How does an antibody grip a surface where charged side chains, which prefer water, surround only small nonpolar patches and some exposed backbone? That is the problem posed by this site on an acyl-CoA thioester hydrolase from Bacillota. Every structure and binding outcome here is computed, with no experimental measurement behind it.

The target: MNKIAPYERKVFYYETDKMSIMHHSNYIRIFEETRVHFLAQAGMPFEDIEARGILMPVLSVECSYKRPLTFDEPFAVYPEITGFNGTTLKLSYKIYSRKTGELCVEGSSSHCFTDNDLKPLRTKHNYPDIYALFKEYLGIKTGPET

Our starting antibody Fv: VH: EVQLQESGPSLVKPSQTLSLTCSVTGDSNSFILWSWIRKFPGNKLEYMGYISTSGDTDYHPSLKSRISITRDTSKNQHYLQLSSVTTEDTATYYCANTQRGYWGEGTLVTVSA VL: DIVLTQSPATLSVTPGDSVSLSCRASQSINKVLHWYQQKSHESPRLLIKYANQSLSGIPSRFSGSGSGTDFTLSINSVETEDFGMYFCQQSKNFPYTFGGGTKLEIK

Computed backbone of the complex, before any changes:
Amino acid sequence: MNKIAPYERKVFYYETDKMSIMHHSNYIRIFEETRVHFLAQAGMPFEDIEARGILMPVLSVECSYKRPLTFDEPFAVYPEITGFNGTTLKLSYKIYSRKTGELCVEGSSSHCFTDNDLKPLRTKHNYPDIYALFKEYLGIKTGPET
Amino acid sequence: EVQLQESGPSLVKPSQTLSLTCSVTGDSNSFILWSWIRKFPGNKLEYMGYISTSGDTDYHPSLKSRISITRDTSKNQHYLQLSSVTTEDTATYYCANTQRGYWGEGTLVTVSA
Amino acid sequence: DIVLTQSPATLSVTPGDSVSLSCRASQSINKVLHWYQQKSHESPRLLIKYANQSLSGIPSRFSGSGSGTDFTLSINSVETEDFGMYFCQQSKNFPYTFGGGTKLEIK
């Protein structure tokens, strides 16, 4: 099982408002970047999942904003698989500033697995590799609080 | 580099159990399904089954009554056991991770009295 | 079980020819079809995954296409090292299955 490194980058200029503070809506996009990065590291890139005719629609997203990130500020996102039952997937995200070491954002998302017609899929029988991957990572912490 | 290597007997008598070991060296942390495939005389390939990293198995329907695939994660090995063999089980046996395209060299097993 | 039918069974060519190998599935497998090369006394070598994705280290003369039930492996300007067996394999539904193969041989 591959070790998952946190997703790291800096705040881009276009992501900030007039005060050079990251606009709250961009954290949702950063969660997606983190999921893509997670899957690539886990050995199942998102493009391979899509080639199989499998979609992972977002069912819900939550964010709690504790401290702002500013332009060019380095940050790290620590994901965790917090729920998986073969049909739905839940993640949590913690975003830390690499400049200050402080927790800036907490979030979560939920997803399901569907075919291209958005019909629900059960992964255990027909997608045993997807099933085994998320089952193995369930509850595995990647963040500094662990 | 990841390398897979089959080991076990090359000759098995009918009604006995065929037992093979796959030893994996190198970085196999991205492997999720650990599988056995066999190639019959005449170039027909059959996916026999797998064991997942979570311990779940699935087997070809024609083999379900007599196949077992198990794994020892501490040795980075997985095992094939096929009971009650007949001459129709004569084949070259491969261990593989087909998702990543890693195959062992294969081992010919002949079932003969 | 999903049956994969490969054609032709044998393809005799001269080095430098361009060829196409066919694989047809008995039901839709989307793009979940993979192509292998197997030379005598060697293990299978994965050439193309998910119908059209080349693996690292595979010569660019190999390409794949198709979706659904009809798939093609193309070899542009066959080289002498390309002769051998070619198999398609599906991993959409268990049991995973292989085609019967196409033998690519020198004319």
């Amino acid at each position: 099982m591959n070790k998952i490194a946190p997703y790291e980058r800096k705040v881009f200029y276009y992501e900030t408002d007039k005060m050079s503070i990251m606009h709250h809506s961009n954290y949702i996009r950063i969660f997606e970047e983190t999921r893509v990065h997670f899957l690539a590291q886990a050995g199942m890139p998102f493009e391979d999942i899509e080639a199989r005719g499998i979609l992972m629609p977002v069912l819900s997203v939550e964010c709690s904003y504790k401290r702002p990130l500013t332009f060019d500020e380095p940050f790290a996102v620590y994901p965790e698989i917090t729920g998986f039952n073969g049909t739905t997937l839940k993640l949590s995200y913690k975003i830390y500033s690499r400049k200050t070491g402080e927790l800036c954002v907490e979030g979560s998302s939920s997803h399901c697995f569907t075919d291209n017609d958005l019909k629900p899929l059960r992964t255990k029988h027909n997608y045993p590799d997807i099933y085994a991957l998320f089952k193995e990572y369930l509850g595995i912490k990647t963040g500094p609080e662990t | 580099e990841v390398q897979l290597q089959e080991s076990g007997p090359s000759l098995v008598k009918p009604s006995q159990t065929l037992s093979l070991t796959c030893s994996v060296t190198g970085d196999s942390n991205s492997f999720i399904l650990w599988s056995w495939i066999r190639k019959f005389p005449g170039n027909k390939l059959e996916y026999m089954g797998y064991i997942s990293t979570s311990g779940d198995t699935d087997y070809h329907p024609s083999l379900k009554s007599r196949i077992s695939i198990t794994r020892d994660t501490s040795k980075n090995q997985h095992y094939l056991q096929l009971s009650s063999v007949t001459t129709e089980d004569t084949a070259t046996y491969y261990c593989a991770n087909t998702q990543r395209g890693y195959w062992g060299e294969g081992t010919l097993v002949t079932v003969s009295a | 079980d999903i049956v994969l039918t490969q054609s032709p069974a044998t393809l005799s060519v001269t080095p430098g020819d361009s060829v196409s190998l066919s694989c047809r599935a008995s039901q839709s497998i989307n793009k979940v079809l993979h192509w292998y090369q197997q030379k005598s006394h060697e293990s299978p070598r994965l050439l193309i995954k998910y119908a059209n994705q080349s693996l690292s280290g595979i010569p660019s003369r190999f390409s794949g296409s198709g979706s659904g039930t009809d798939f093609t492996l193309s070899i542009n300007s066959v080289e002498t090292e390309d002769f051998g067996m070619y198999f398609c394999q599906q991993s959409k539904n268990f049991p995973y299955t292989f085609g019967g193969g196409t033998k690519l041989e020198i004319k």

Numbering runs sequentially along each chain. Antibody residues are labelled heavy-chain or light-chain, and the rest belong to the target. Each trial is compared with the incumbent, the best design so far.

## Trial 1

We begin with heavy-chain p.Leu33Ile and p.Asp56Gly. The leucine rests on target Pro128 and Asp129, while the aspartate grazes Lys124 and Tyr131. Predicted affinity falls sharply, and no reliable pose emerges. Branching nearer the backbone may spoil the fit, or glycine may loosen its loop.

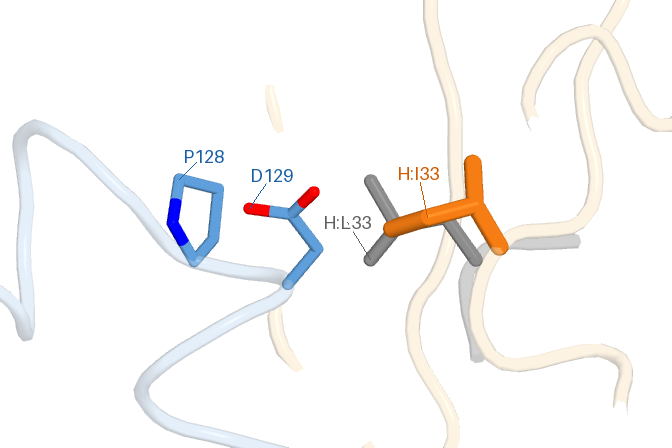
Heavy-chain p.Leu33Ile beside target Pro128 and Asp129, with the old side chain gray, the new one orange and target residues blue. The close-ups each come from a single predicted structure, whose polar contacts are dashed; the discussion ignores those that don't recur across predictions.

## Trial 2

Next come heavy-chain p.Thr53Ser and light-chain p.Tyr50His. The threonine touches target Glu136, and the tyrosine lies across Asp48, Ala51 and Arg52. Predicted binding is essentially unchanged, so the incumbent stays. Serine only brushes the target and histidine keeps just Ala51, suggesting that some of this packing is dispensable.

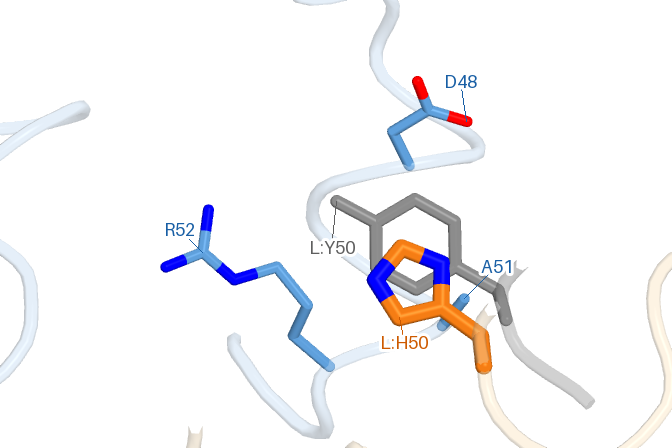
Light-chain p.Tyr50His with target Asp48, Ala51 and Arg52.

## Trial 3

Heavy-chain p.Tyr50Met replaces a ring lying on target Pro128, and heavy-chain p.Ser52Phe a small residue just reaching Ala132. The pair is predicted to bind far worse, without a dependable pose. Rings stack well on proline, so losing one could matter, as could crowding from phenylalanine.

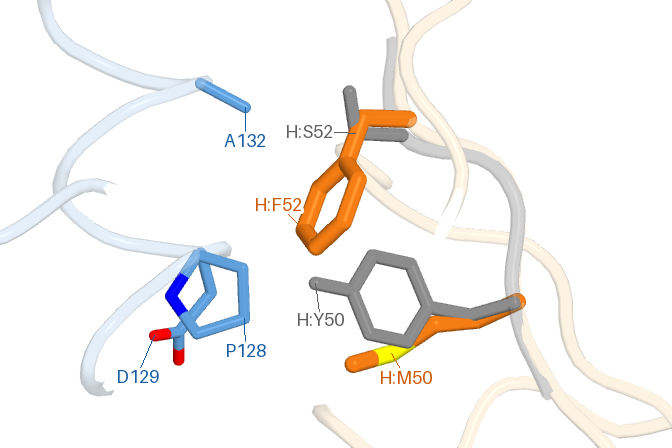
Heavy-chain p.Tyr50Met and p.Ser52Phe, overlaid on the earlier pose, near target Pro128, Asp129 and Ala132.

## Trial 4

Now take heavy-chain p.Ile32Leu and light-chain p.Asn93Arg. The isoleucine sits against target Asp129 and Leu133; the asparagine has no lasting partner. This combination is predicted to boost binding and becomes the incumbent. Leucine adds Ala132, which heavy-chain Ser54 gives up, while arginine finds no steady contact. A better fit to the helix is plausible, though neither substitution is tested alone.

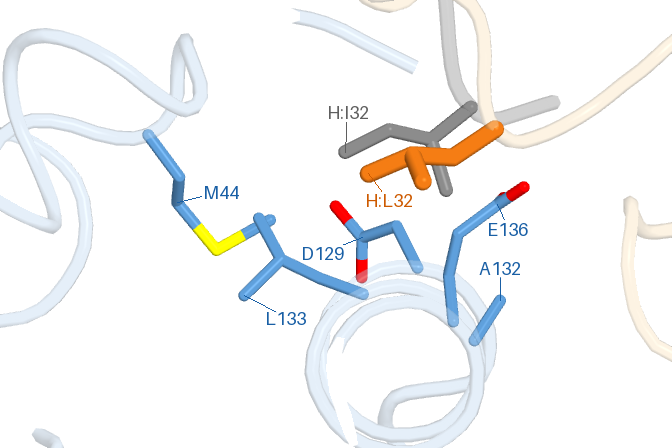
Heavy-chain p.Ile32Leu among target Asp129, Ala132 and Leu133.

## Trial 5

Heavy-chain p.Leu32Asn alters that same contact with target Asp129, Ala132 and Leu133, and heavy-chain p.Tyr50Phe trims the hydroxyl from the ring on Pro128. Predicted binding is weaker. Phenylalanine still covers the proline. Asparagine hydrogen-bonds to Glu136 but loses Ala132, and light-chain Asn30 releases the Arg52 backbone. A polar amide may be a poor exchange for nonpolar packing here.

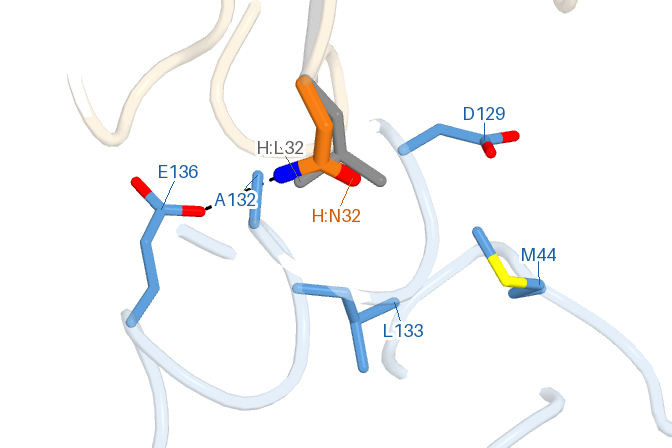
Heavy-chain p.Leu32Asn with target Asp129, Ala132, Leu133 and Glu136.

## Trial 6

We turn to heavy-chain p.Ser30Glu and light-chain p.Asn30His. The serine skims target Asn2 and Ala42, and the asparagine hydrogen-bonds to the Arg52 backbone. Predicted affinity rises, and both are carried forward. Glutamate hydrogen-bonds to Asn2 and lies against it and Gly43, so its reach probably helps. Histidine trades the backbone bond for contact with Gly53, and light-chain Lys92 gains a hydrogen bond to Tyr127.

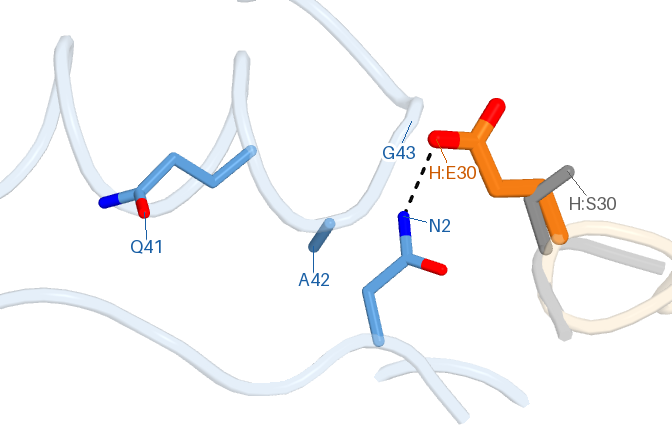
Heavy-chain p.Ser30Glu beside target Asn2, Ala42 and Gly43.

## Trial 7

Heavy-chain p.Ser52Leu enlarges the residue near target Ala132, while light-chain p.Val32Met lengthens one resting on Arg52. Together they are predicted to diminish binding severely. No trustworthy pose remains, but either position may simply lack room.

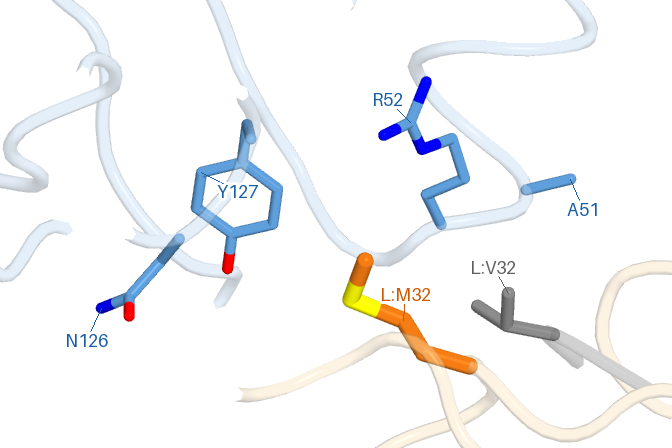
Light-chain p.Val32Met near target Ala51 and Arg52.

## Trial 8

Consider heavy-chain p.Asn29Arg with light-chain p.His30Tyr. The asparagine touches target Met1 and makes two hydrogen bonds to its backbone; the histidine meets Gly53. Predicted affinity holds about level, leaving the incumbent in place. Arginine keeps the packing and the bond between backbones but loses the other, while tyrosine adds contact with Arg52. A small loss and gain may cancel.

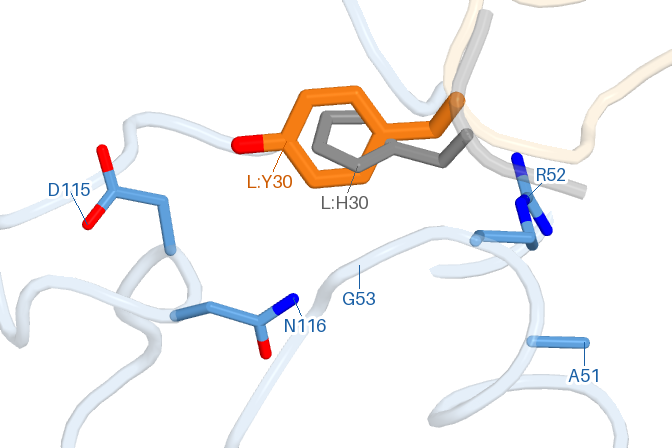
Light-chain p.His30Tyr with target Arg52 and Gly53.

## Trial 9

Heavy-chain p.Asn29Leu changes the partner of target Met1, and heavy-chain p.Tyr50Arg that of Pro128. Predicted binding is much weaker, and the pose is uncertain. Leucine's side chain cannot hydrogen-bond, and arginine puts charge where a ring met proline; either could be responsible.

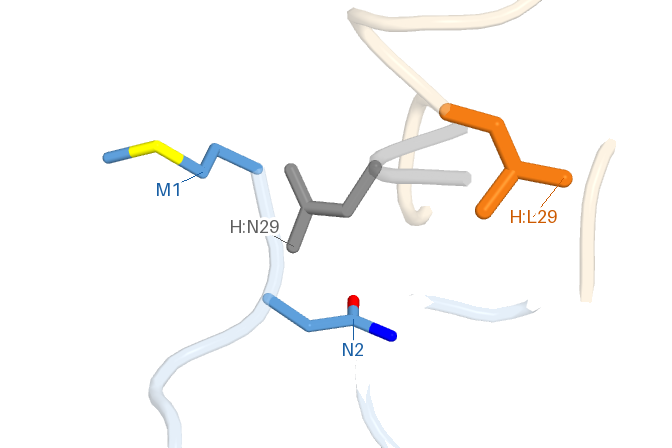
Heavy-chain p.Asn29Leu, overlaid on the earlier pose, beside target Met1 and Asn2.

## Trial 10

Here we have heavy-chain p.Glu30Asn and p.Arg100Asn. The glutamate hydrogen-bonds to target Asn2, the arginine to the Gly43 backbone, and both touch Gly43. The variant is predicted to bind worse. The first asparagine only grazes Asn2 and Ala42, and the second holds nothing steadily. Both seem too short to bridge the gap.

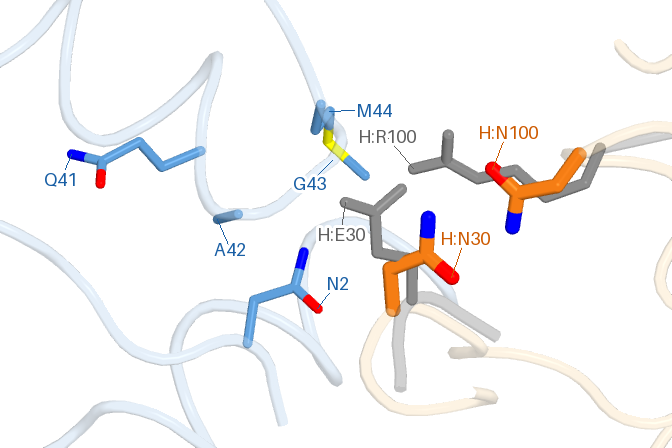
Heavy-chain p.Glu30Asn and p.Arg100Asn around target Asn2, Ala42 and Gly43.

## Trial 11

Heavy-chain p.Tyr50Gln and light-chain p.Tyr96Phe both concern target Pro128, which the first tyrosine covers and the second scarcely reaches. Predicted affinity falls steeply, with no convincing pose. Every non-aromatic replacement at heavy-chain position 50 so far has accompanied such a collapse, which suggests the ring matters.

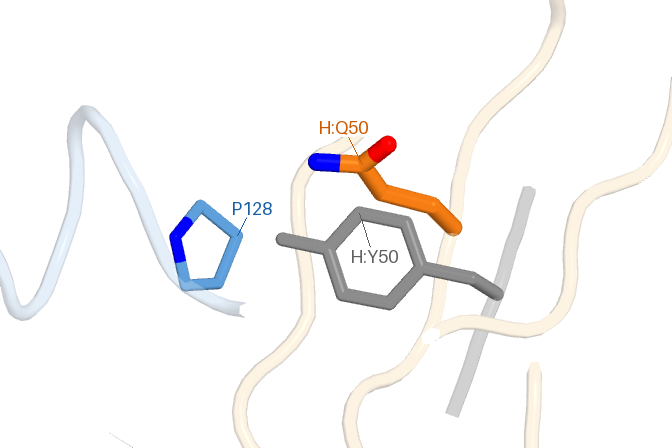
Heavy-chain p.Tyr50Gln next to target Pro128.

## Trial 12

With heavy-chain p.Asn29Ile and light-chain p.Tyr50Lys, we alter the hydrogen bonding to target Met1 and the ring over Asp48, Ala51 and Arg52. The result is predicted to bind far worse, and cannot be placed reliably. Isoleucine removes a polar group, while lysine, though it could pair with Asp48, might be repelled by Arg52.

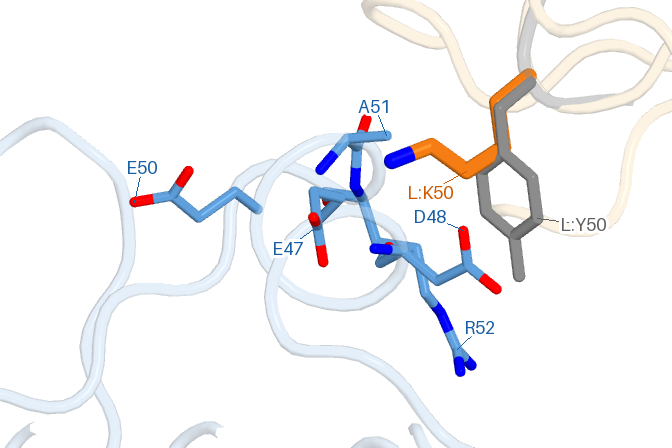
Light-chain p.Tyr50Lys, overlaid on the earlier pose, near target Asp48, Ala51 and Arg52.

## Trial 13

Heavy-chain p.Thr53Val comes with heavy-chain p.Arg100Asn. In the incumbent, the threonine only brushes target Ala132 and Glu136, and the arginine bonds to the Gly43 backbone. These substitutions are predicted to diminish binding greatly. Asparagine again has no steady partner, and heavy-chain Glu30 loses its packing on Asn2. Yet valine meets Met1, Ala132 and Glu136, and heavy-chain Ser54 and Asp56 engage Lys135. The contacts do not explain so large a drop.

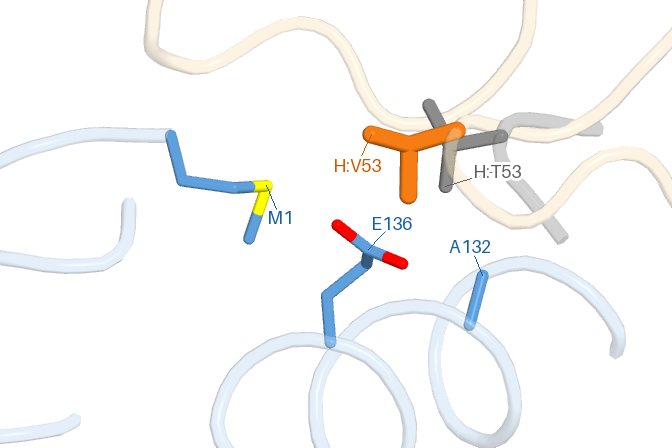
Heavy-chain p.Thr53Val among target Met1, Ala132 and Glu136.

## Trial 14

Now pair heavy-chain p.Asn29His, at target Met1, with light-chain p.Tyr96Phe, at the fringe of Pro128. Predicted binding is far weaker. Histidine keeps the backbone-to-backbone bond but shifts its other contacts to Asn2. Phenylalanine settles against Pro128, and light-chain Lys49 loses its salt bridge to Asp48. That loss or the weakened hold on Met1 may contribute.

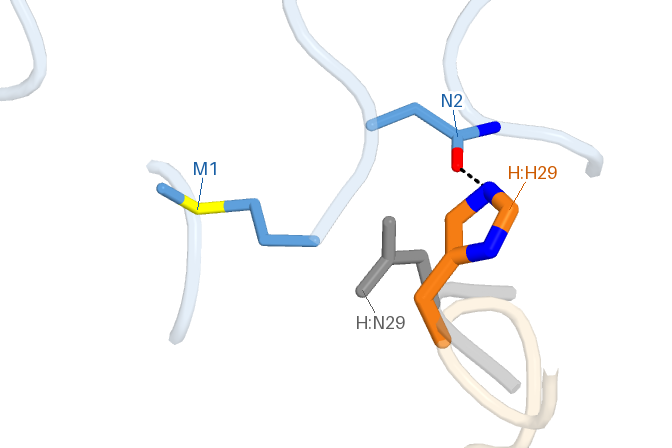
Heavy-chain p.Asn29His with target Met1 and Asn2.

## Trial 15

Heavy-chain p.Asn29Asp charges the residue bonded to target Met1, and heavy-chain p.Ser52Tyr enlarges the one skimming Ala132. Predicted affinity falls a long way, and no credible pose appears. Aspartate lacks the amide's hydrogen-bond donor, and tyrosine, like the other bulky replacements for this serine, may not fit.

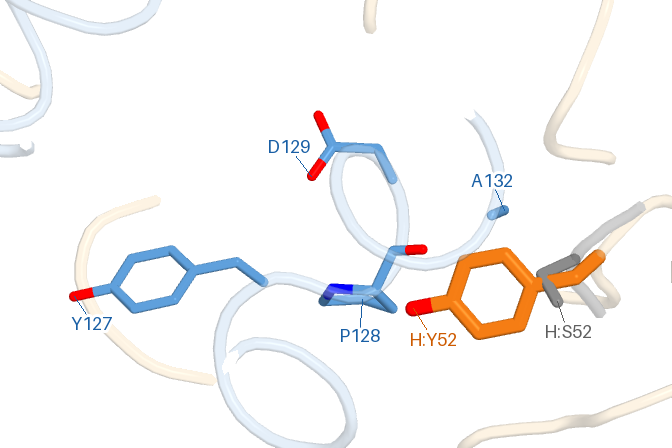
Heavy-chain p.Ser52Tyr, overlaid on the earlier pose, near target Pro128, Asp129 and Ala132.

## Trial 16

Take light-chain p.Val32Ala and p.Gln53Arg. The valine leans on target Arg52, and the glutamine lightly touches Glu47, Asp48 and Ala51. This design is predicted to bind better and becomes the incumbent. Alanine retains Arg52 and gains a backbone-to-backbone hydrogen bond with Ala51, perhaps because its smaller size allows a closer approach. Arginine suits the acidic patch, bonding to the Glu47 backbone and taking over the Asp48 salt bridge from light-chain Lys49.

Elsewhere, heavy-chain Ser54 touches Lys135, heavy-chain Asp56 forms a salt bridge with it, and light-chain His30 reaches Arg52, although light-chain Lys92 releases Tyr127. The two substitutions cannot be credited separately.

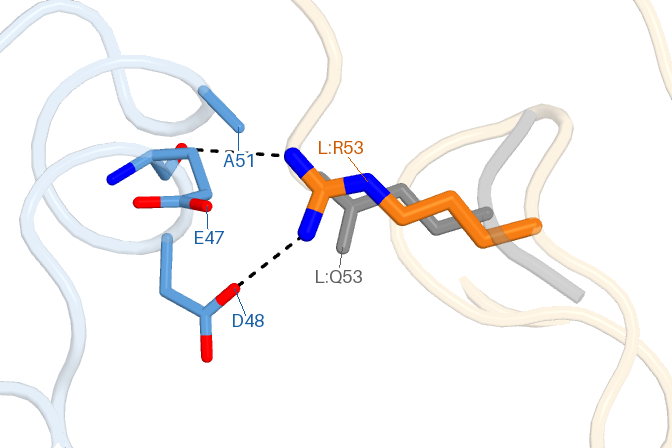
Light-chain p.Gln53Arg with target Glu47, Asp48 and Ala51.

## The resulting design

The best design overall carries heavy-chain p.Ser30Glu and p.Ile32Leu with light-chain p.Asn30His, p.Val32Ala, p.Gln53Arg and p.Asn93Arg. It is predicted to bind far better than the start, with a confidently modelled interface.

Its sequence: VH: EVQLQESGPSLVKPSQTLSLTCSVTGDSNEFLLWSWIRKFPGNKLEYMGYISTSGDTDYHPSLKSRISITRDTSKNQHYLQLSSVTTEDTATYYCANTQRGYWGEGTLVTVSA VL: DIVLTQSPATLSVTPGDSVSLSCRASQSIHKALHWYQQKSHESPRLLIKYANRSLSGIPSRFSGSGSGTDFTLSINSVETEDFGMYFCQQSKRFPYTFGGGTKLEIK

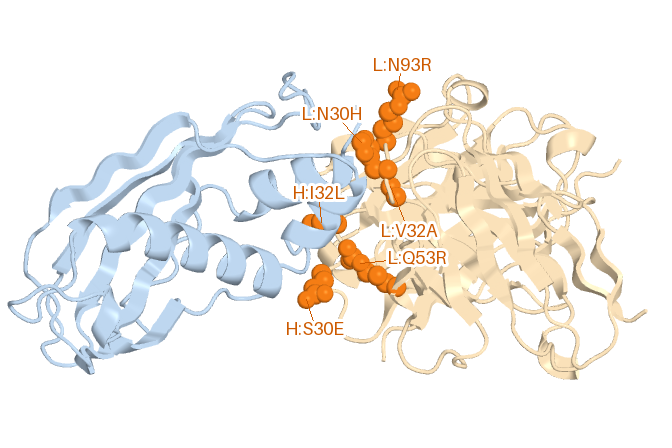
The whole final complex, with the target pale blue, the antibody pale orange and side chains that differ from the start as orange spheres.

So what does this target want? Since substitutions came in pairs, each preference is an inference. Along target Pro128 to Leu133, the predictions favor nonpolar packing: leucines at heavy-chain 32 and 33, and an aromatic ring at heavy-chain 50. At the target's amino terminus, they favor hydrogen bonding from heavy-chain Asn29, where arginine appears tolerated, and the reach of heavy-chain Glu30.

Around target Glu47 to Gly53, they favor a small residue at light-chain 32, rings at light-chain 30 and 50, and arginine at light-chain 53 facing Asp48. Heavy-chain Asp56 supplies a matching charge for Lys135, while light-chain Arg93 and Phe94 meet the loop around Asn126.

The predictions argue against bulk at heavy-chain 52, losing the ring at heavy-chain 50, and aliphatic residues, aspartate or histidine at heavy-chain 29. They also favor keeping heavy-chain Arg100 over asparagine, although its Gly43 contact is not evident in the final model.